The target is the toxin-antitoxin biofilm protein TabA, from an unclassified Candidatus Hydrogenedentes.

Target sequence: MIVDVFTNWNFYYPGNAVWRCAFEYLKSLTPDSEPGEMLSILDDRVKGRVMRYDTVTVENSVLEAHDRYLDIQMSLVNTECIDWFPRATLTVKTPYNPESDALFFERPENGAIRITNRPGIFTVLFPQDAHAPQLRCDATPGWVKKVVVKVKLTALQGV

Starting minibinder: QLKSLSKVELKVEVLKKLVQAIKGEISFDDIFDEVMEFDHESRKIMLDYLQLQFKLFQKSGRNGMTAKQMAELQKLIDDLQKEVDEEDEEDQ

In silico complex, binder last:
């Protein structure tokens, strides 16, 4: 897992064009960017989507991980919390679906690490990073506009 | 010496320049000049990708661009298309 300020983006995969593509897309976004469908930014290697939704309680949250893509999650407006668990310690609830690149877990009663994902911060979630996003961590306002970028893991190894 | 750039590197380079222009760090004319430093085949790749990005900007409703900037981007695309078309005619 990575949690860092936006200006440190190039520390992790310096010289990788696919990584740079993801952050050029993120740089193009503003608080006024429109929510929409997942867009192909660079073929199947970099995808991005702006979303807007009401934050949820832990009881209504979903704990997930991915196998083929990492997530880069960044708030554009307001704040959400993301609960993190080491995937290897979890019990699978819903098995992996290759069409959605997702599987889901039973949430443990304790042991979450909570990330406050506010504007200016980015969070990277690798396949070993089980996460429950969209959480209410502040009472007001109860909504967030965020971007999710998906980067194909094999593209980071070969570029 | 000119750098050897893959198709992916060409696309990401033009995306970088476009983002810089949207932020006011360079002009759209600077993008034209930089694209013209590449060979004919590279310019075609960069132009095709730039047209795709313009279409996505229109569909996604990205509010980071002013009406003036959208007009400048359209002019850049038209100018580059003219150069590519003239070069293709010369190759006949």
């Amino acid at each position: 897992m990575i949690v860092d300020v936006f200006t440190n983006w190039n520390f992790y995969y310096p010289g990788n064009a696919v990584w740079r593509c993801a952050f050029e897309y993120l740089k193009s976004l503003t608080p006024d960017s429109e929510p929409g469908e997942m867009l192909s930014i660079l073929d199947d290697r970099v995808k991005g989507r702006v979303m807007r939704y009401d934050t949820v309680t832990v009881e209504n949250s979903v704990l997930e991980a991915h196998d083929r893509y990492l997530d880069i999650q960044m708030s554009l407006v307001n704040t959400e919390c993301i609960d993190w668990f080491p995937r290897a310690t979890l019990t699978v609830k819903t098995p992996y679906n290759p069409e959605s690149d997702a599987l889901f877990f039973e949430r443990p009663e304790n042991g979450a690490i909570r990330i406050t994902n506010r504007p200016g911060i980015f969070t990277v979630l690798f396949p070993q990073d089980a996460h429950a996003p969209q959480l209410r961590c502040d009472a007001t306002p109860g909504w967030v506009k965020k971007v999710v970028v998906k980067v194909k893991l094999t593209a980071l190894q070969g570029v | 010496q000119l750098k050897s750039l893959s198709k992916v590197e060409l696309k990401v380079e033009v995306l970088k320049k476009l983002v810089q222009a949207i932020k006011g760090e360079i002009s759209f004319d600077d993008i034209f000049d930089e694209v013209m430093e590449f060979d004919h085949e590279s310019r075609k790749i960069m132009l095709d990708y730039l047209q795709l990005q313009f279409k996505l900007f229109q569909k996604s409703g990205r509010n980071g661009m002013t009406a003036k900037q959208m007009a400048e981007l359209q002019k850049l695309i038209d100018d580059l298309q003219k150069e590519v078309d003239e070069e293709d005619e010369e190759d006949q």

All structures and binding effects here come from computation, and none has been checked by experiment.

## Mutant 1

What happens when the binder takes glutamate in place of Lys11, tryptophan in place of Tyr49 and alanine in place of Gly64? Lys11 rests against the target's Leu42, Tyr49 hydrogen-bonds to the backbone of its Ile41, and Gly64 grazes its Thr30.

Predicted binding is weaker, so the starting design remains the incumbent. The mutant cannot be placed reliably on the target, and no single change can be blamed.

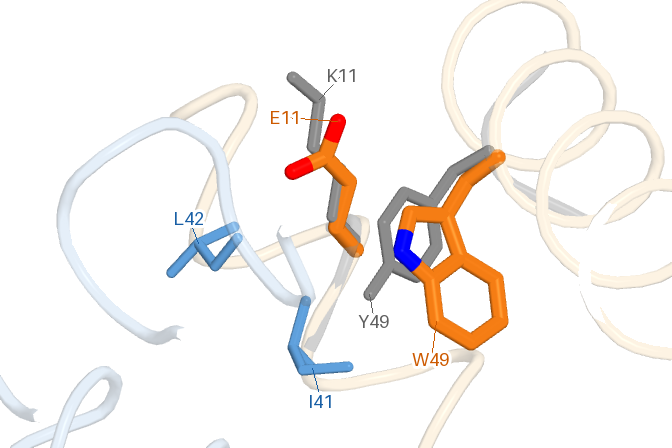
Trp49 and Glu11 overlaid on the incumbent's pose near target Ile41 and Leu42, with old side chains gray, new ones orange and target residues blue. These views use one predicted model apiece and draw its polar contacts as dashes; the discussion ignores those that don't recur across predictions.

## Mutant 2

How does the binder's first helix respond to leucine in place of both Val12 and Lys16? Val12 nestles against Ala17, Arg20 and Cys21 on a target helix, and Lys16 lies against Glu24 of that helix.

The modelled interaction gets weaker, and both changes are dropped. No dependable binding arrangement emerges. Leucine may be too large for the valine's niche, though either change could be responsible.

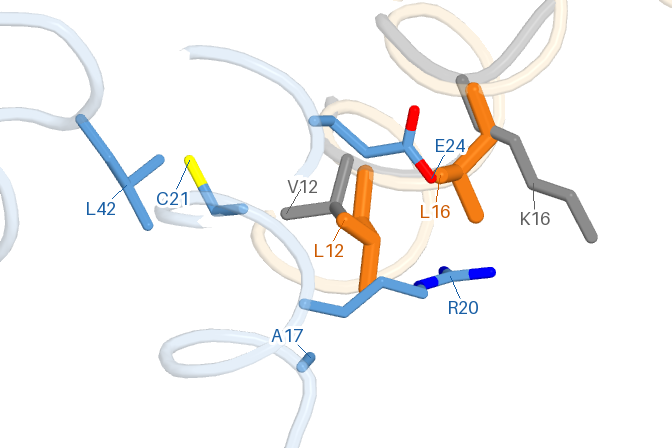
Leu12 and Leu16 overlaid on the incumbent's pose beside target Ala17, Arg20, Cys21 and Glu24.

## Mutant 3

What about glutamate in place of the binder's Val12, aspartate in place of Glu13 and isoleucine in place of Arg62? Val12 meets target Ala17, Arg20 and Cys21, Glu13 forms a salt bridge with Arg20, and Arg62 has no steady partner.

Predicted affinity falls, and the incumbent stays. The mutant's position is uncertain. Plausibly, a charge suits the valine's largely nonpolar niche poorly, or the shorter aspartate struggles to reach the arginine.

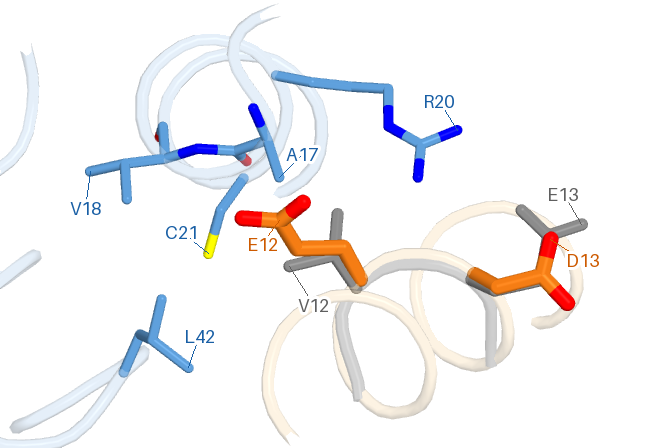
Glu12 and Asp13 overlaid on the incumbent's pose near target Ala17, Arg20 and Cys21.

## Mutant 4

What does asparagine do in place of both Leu56, on the binder's third helix, and Gly64, in the following loop? The old residues only brush the target, at Ser40 and Thr30 respectively.

Predicted binding is much stronger, and this mutant becomes the incumbent. Asn56 lies against target Leu39 and hydrogen-bonds to the backbone of Ser40, while Asn64 bonds to the backbone of target Ser28. Small amides probably help by satisfying exposed backbone groups, although their separate shares are unknown.

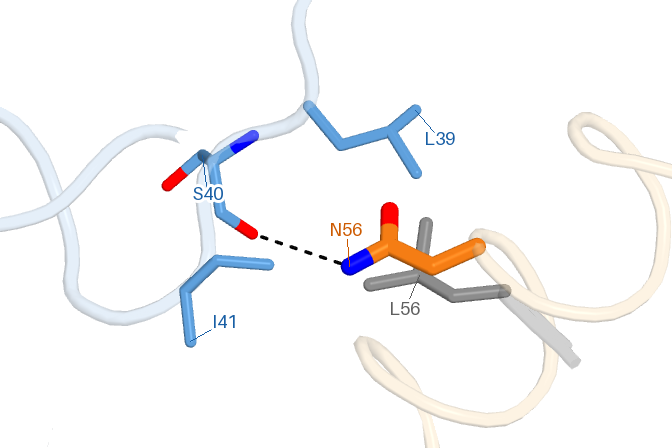
Asparagine in place of Leu56 beside target Leu39, Ser40 and Ile41.

## Mutant 5

What follows from threonine in place of the binder's Val19, which leans on target Lys27 and Ser28?

Predicted binding is reduced, so valine stays. Thr19 keeps Ser28 but loses Lys27. The binder's Leu15 gains target Tyr25, while its Val12 loses Ala17 and its Arg62 loses Tyr25. Threonine swaps one of valine's methyl groups for a hydroxyl, suggesting that nonpolar surface matters here.

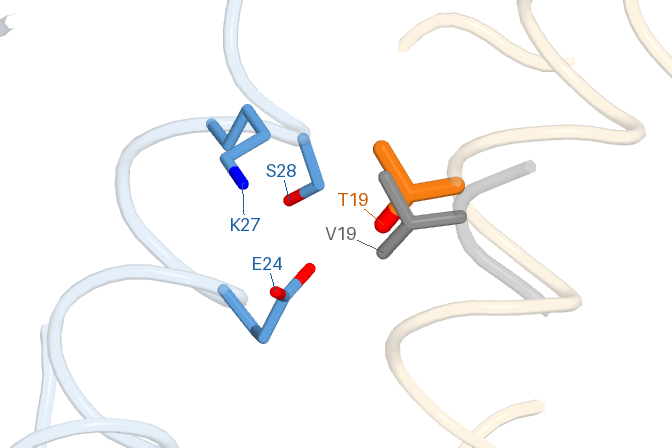
Threonine in place of Val19 near target Glu24, Lys27 and Ser28.

## Mutant 6

How does the binder fare with leucine in place of Val12 and lysine in place of Val19? The first valine touches target Ala17, Arg20 and Cys21, and the second Lys27 and Ser28.

Predicted affinity falls sharply, and neither change is kept. The model finds no convincing placement. Leu12 may crowd the target helix and Lys19 may repel target Lys27, but the two effects cannot be separated.

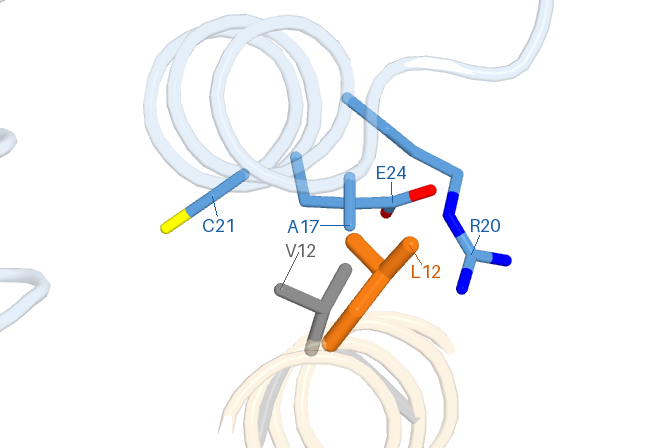
Leu12 overlaid on the incumbent's pose beside target Ala17, Arg20, Cys21 and Glu24.

## Mutant 7

What is the effect of phenylalanine in place of the binder's Leu15, which sits against target Glu24?

The modelled interaction gets stronger, making this the incumbent. Phe15 keeps Glu24 and also reaches target Cys21, Tyr25 and Ile41. The binder's Val19 gains Glu24, while its Lys23 loses a hydrogen bond to the backbone of target Lys27. The broad ring probably fills a hydrophobic space between the target's helix and strand.

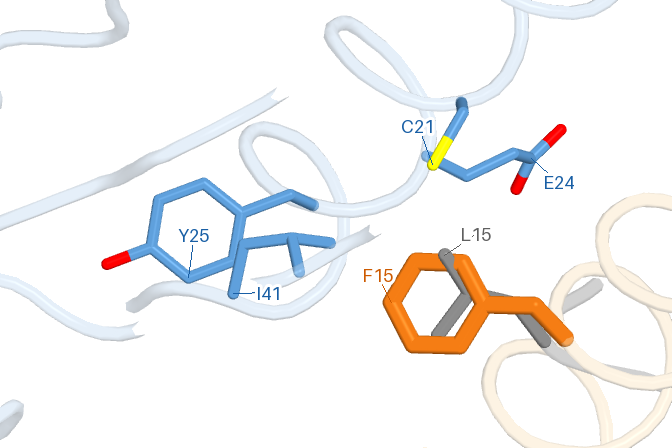
Phenylalanine in place of Leu15 among target Cys21, Glu24, Tyr25 and Ile41.

## Mutant 8

What comes of aspartate in place of the binder's Tyr49, which hydrogen-bonds to the backbone of target Ile41?

Predicted binding is essentially unchanged, and the incumbent keeps its tyrosine. Asp49 only skims Ile41, but the binder's Val8 now meets target Arg45, and its Lys23 regains the bond to the backbone of Lys27. The tyrosine's bond appears dispensable, or else these gains offset its loss.

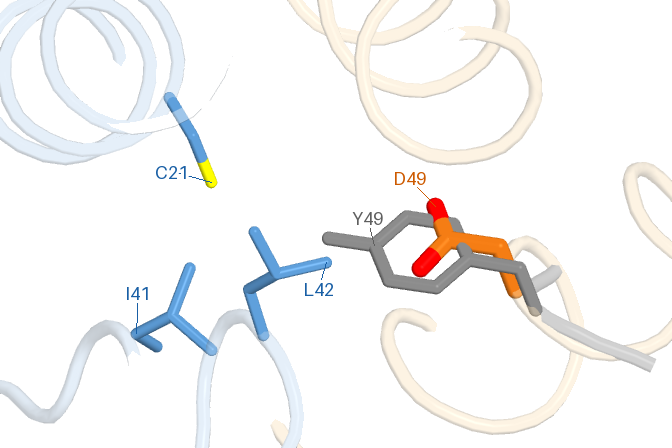
Aspartate in place of Tyr49 near target Cys21, Ile41 and Leu42.

## Mutant 9

What if the binder carries valine in place of Lys11 and glutamine in place of Asn56? Lys11 contacts target Leu42, while Asn56 touches Leu39 and bonds to the backbone of Ser40.

Predicted binding is far weaker, and the mutant is set aside. Both new residues keep the old contacts, and the binder's Gln53 adds a bond to the Ser40 backbone. On the first helix, Phe15 loses target Cys21, Val19 loses Glu24, and Lys16 moves away from the like-charged Arg20. That helix may have shifted, but the contacts do not explain so large a drop.

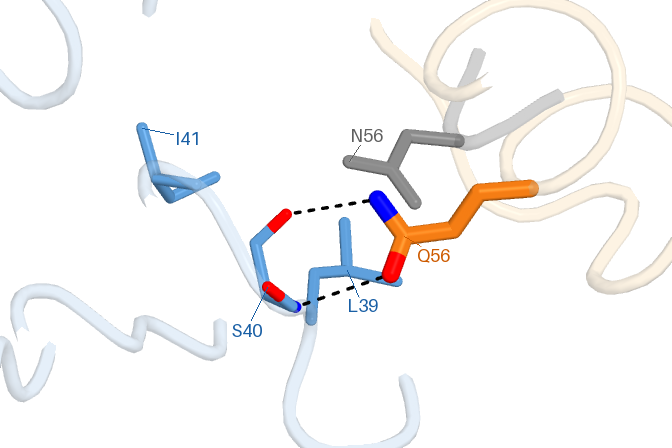
Glutamine in place of Asn56 beside target Leu39, Ser40 and Ile41.

## Mutant 10

How does arginine serve in place of the binder's Tyr49, a hydrogen-bond partner of the target's Ile41 backbone?

The modelled interaction gets much weaker, so Tyr49 stays. No trustworthy complex is predicted. Since aspartate is tolerated, losing the tyrosine seems an unlikely cause, and arginine's length or positive charge is more suspect.

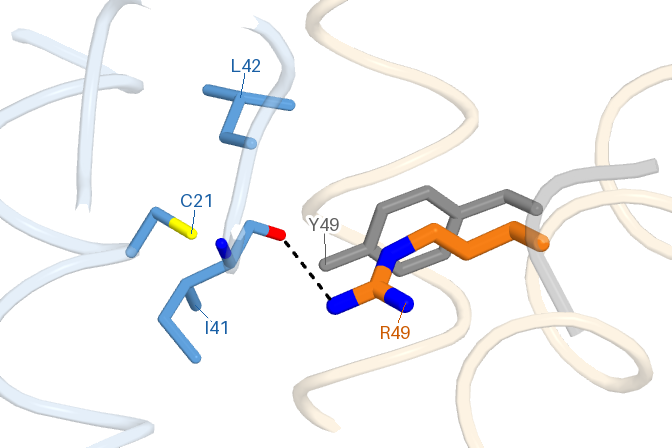
Arginine in place of Tyr49 near target Cys21, Ile41 and Leu42.

## Mutant 11

What results from lysine in place of the binder's Glu37, valine in place of Leu52 and glutamate in place of Gln81? None of the old residues touches the target consistently.

Predicted affinity holds about level, and the changes are not adopted. The new residues also lack steady partners, which probably explains the outcome, although the binder's Val8 picks up target Arg45.

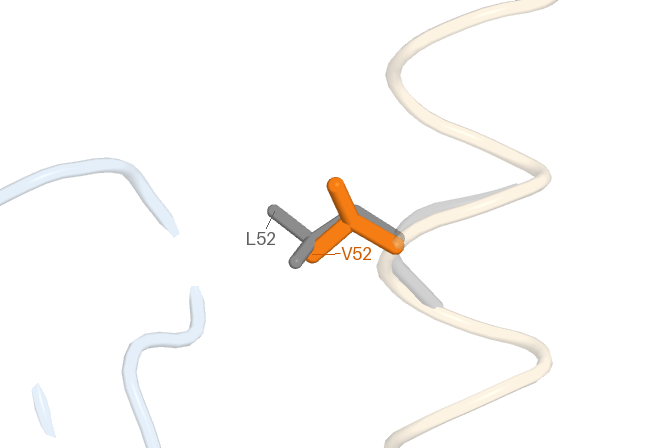
Valine in place of Leu52, with no target residue near enough to draw.

## Mutant 12

How do histidine in place of the binder's Lys16, lysine in place of Val19 and glycine in place of Ser60 work together? Lys16 touches target Glu24 and lies near the like-charged Arg20. Val19 contacts target Glu24, Lys27 and Ser28, and Ser60 grazes Glu34 and Leu39.

Predicted binding is greatly reduced, and the incumbent stands. The mutant has no reliable placement. Lys19 also appears in mutant 6, which casts suspicion on it without isolating it.

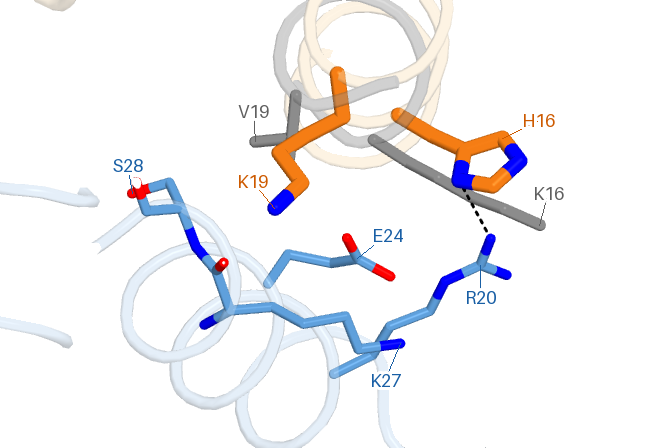
Lys19 and His16 near target Arg20, Glu24, Lys27 and Ser28.

## Mutant 13

What happens with alanine in place of the binder's Lys16, lysine in place of Glu37 and leucine in place of Met65? Lys16 lies against target Glu24 and close to Arg20, while the other two have no steady partners.

Predicted affinity rises, and all three changes pass into the new incumbent. Ala16 still touches Glu24, and Lys37 and Leu65 make no lasting contact. The binder's Glu13 regains its salt bridge with target Arg20, and Asn64 bonds to the backbone of target Glu34. Relief of repulsion near Arg20 is a likely reason, though Ala16 is not tested alone.

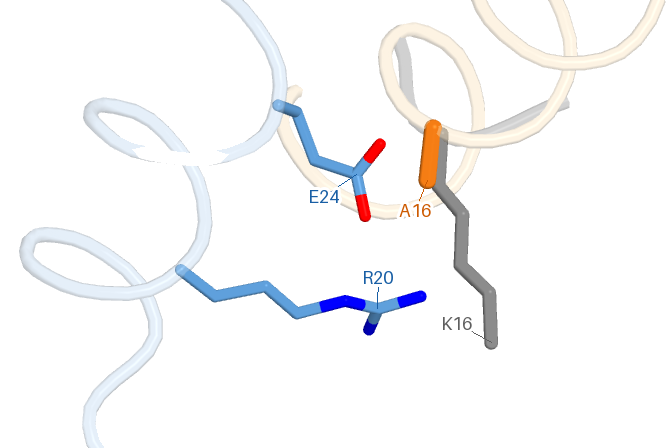
Alanine in place of Lys16 beside target Arg20 and Glu24.

## Mutant 14

How does the binder take to glutamine in place of Val8, methionine in place of Lys11 and lysine in place of Glu13? Val8 brushes target Ala17, Val18, Leu42 and Arg45, Lys11 rests on Leu42, and Glu13 pairs with Arg20.

Predicted binding is much weaker, and none of the changes survives. Gln8 settles against Ala17 and Arg45, hydrogen-bonding to the latter, and Met11 keeps Leu42. Lys13 has no steady partner, however, and the binder's Asn64 loses its bond to target Glu34. Reversing the charge beside Arg20 may outweigh the gains.

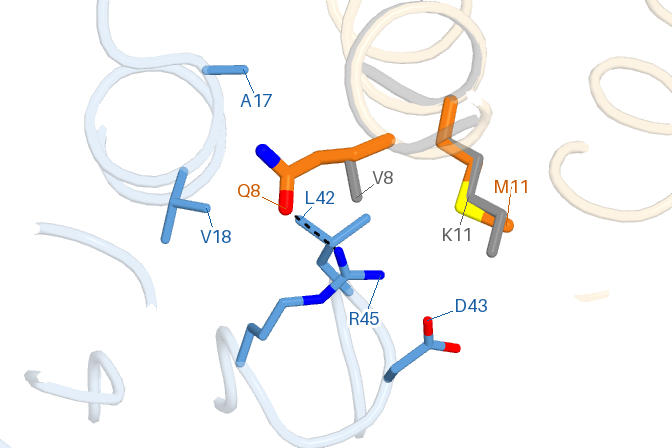
Gln8 and Met11 near target Ala17, Val18, Leu42 and Arg45.

## Mutant 15

What do tyrosine in place of the binder's Val12, tryptophan in place of Gln53 and tyrosine in place of Asn56 bring? Val12 sits against target Ala17, Arg20 and Cys21. Gln53 bonds to the backbone of target Ile41, and Asn56 to that of Ser40 while touching Leu39.

Predicted affinity drops steeply, leaving the incumbent in place. The model cannot settle on a complex. Any of these large rings could crowd the interface, and two displace amides that bond to the target's strand.

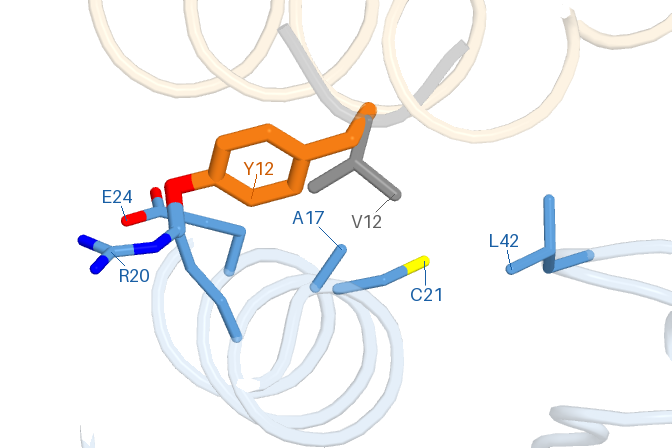
Tyrosine in place of Val12 near target Ala17, Arg20, Cys21 and Glu24.

## Mutant 16

What about tyrosine in place of both the binder's Phe15 and Val19, with arginine in place of Lys59? Phe15 contacts target Cys21, Glu24, Tyr25 and Ile41, Val19 meets Glu24, Lys27 and Ser28, and Lys59 lies along Leu39.

The modelled interaction gets far weaker, and the changes are discarded. How this mutant would sit is unclear. Tyr15 may bury an unpaired hydroxyl, or Tyr19 may be too bulky.

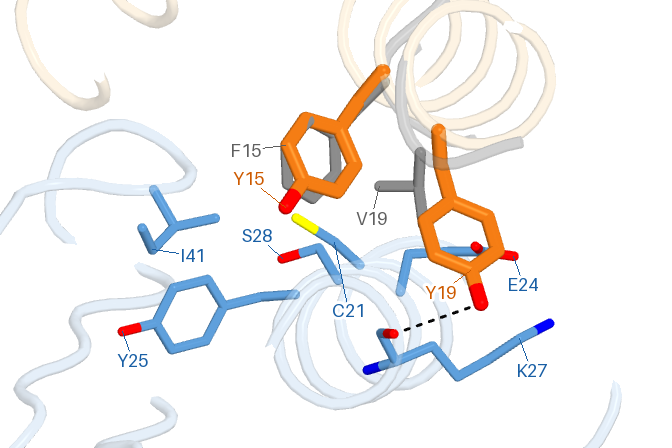
Tyr15 and Tyr19 near target Cys21, Glu24, Tyr25, Lys27, Ser28 and Ile41.

## Mutant 17

What follows from leucine in place of the binder's Phe15, phenylalanine in place of Arg62 and glycine in place of Asn64? Phe15 touches target Cys21, Glu24, Tyr25 and Ile41, and Arg62 rests against Glu34. Asn64 meets target Ser33 and bonds to the Glu34 backbone.

Predicted binding is about the same, so the incumbent is retained. Leu15 keeps only Cys21 and Glu24, Phe62 lightly touches target Ser28 and Leu39, and Gly64 has no steady partner. These thinner contacts do not explain the even result, which cautions against treating Phe15 or Asn64 as indispensable.

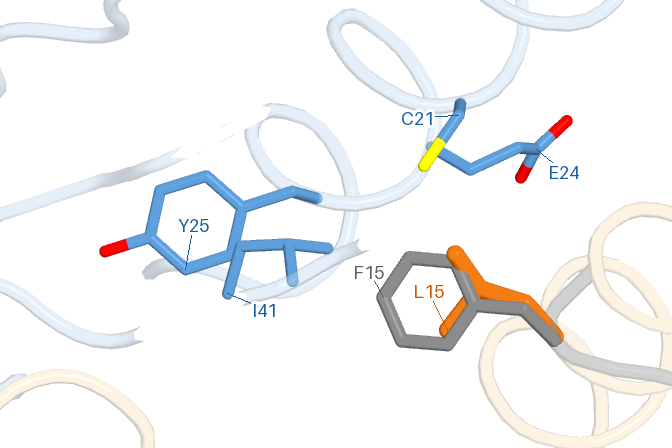
Leucine in place of Phe15 among target Cys21, Glu24, Tyr25 and Ile41.

## What the predictions favor

The best design overall is mutant 13, which carries Phe15, Ala16, Lys37, Asn56, Asn64 and Leu65. Its modelled interface is confident, and its predicted binding is far stronger than that of the starting design.

Final sequence: QLKSLSKVELKVEVFAKLVQAIKGEISFDDIFDEVMKFDHESRKIMLDYLQLQFKNFQKSGRNNLTAKQMAELQKLIDDLQKEVDEEDEEDQ

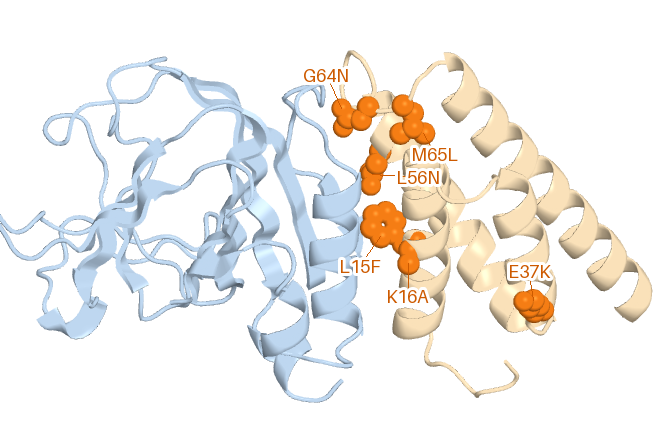
The final complex, with the target pale blue, the binder pale orange and side chains that differ from the start as orange spheres.

Against the target's helix, the predictions favor compact nonpolar residues at binder positions 12, 16 and 19, with glutamate at 13 to pair with target Arg20. Phenylalanine at 15 bridges to target Tyr25 and Ile41, and improves predicted binding as a lone change.

Along the target's strand, they favor amides that reach the backbone, with the binder's Gln53 bonding to Ile41 and Asn56 to Ser40. The binder's Lys11 and Lys59 cover target Leu42 and Leu39, and position 49 accepts tyrosine or aspartate. The loop contacts of binder Arg62 and Asn64 with target Ser33 and Glu34 seem more negotiable.

The clearest things to avoid in the binder, judging by the predictions, are threonine at 19 and arginine at 49. Evidence from combined changes also argues against larger or charged residues at 12 and 19, aromatic rings in place of the amides at 53 and 56, and positive charge near the target's Arg20.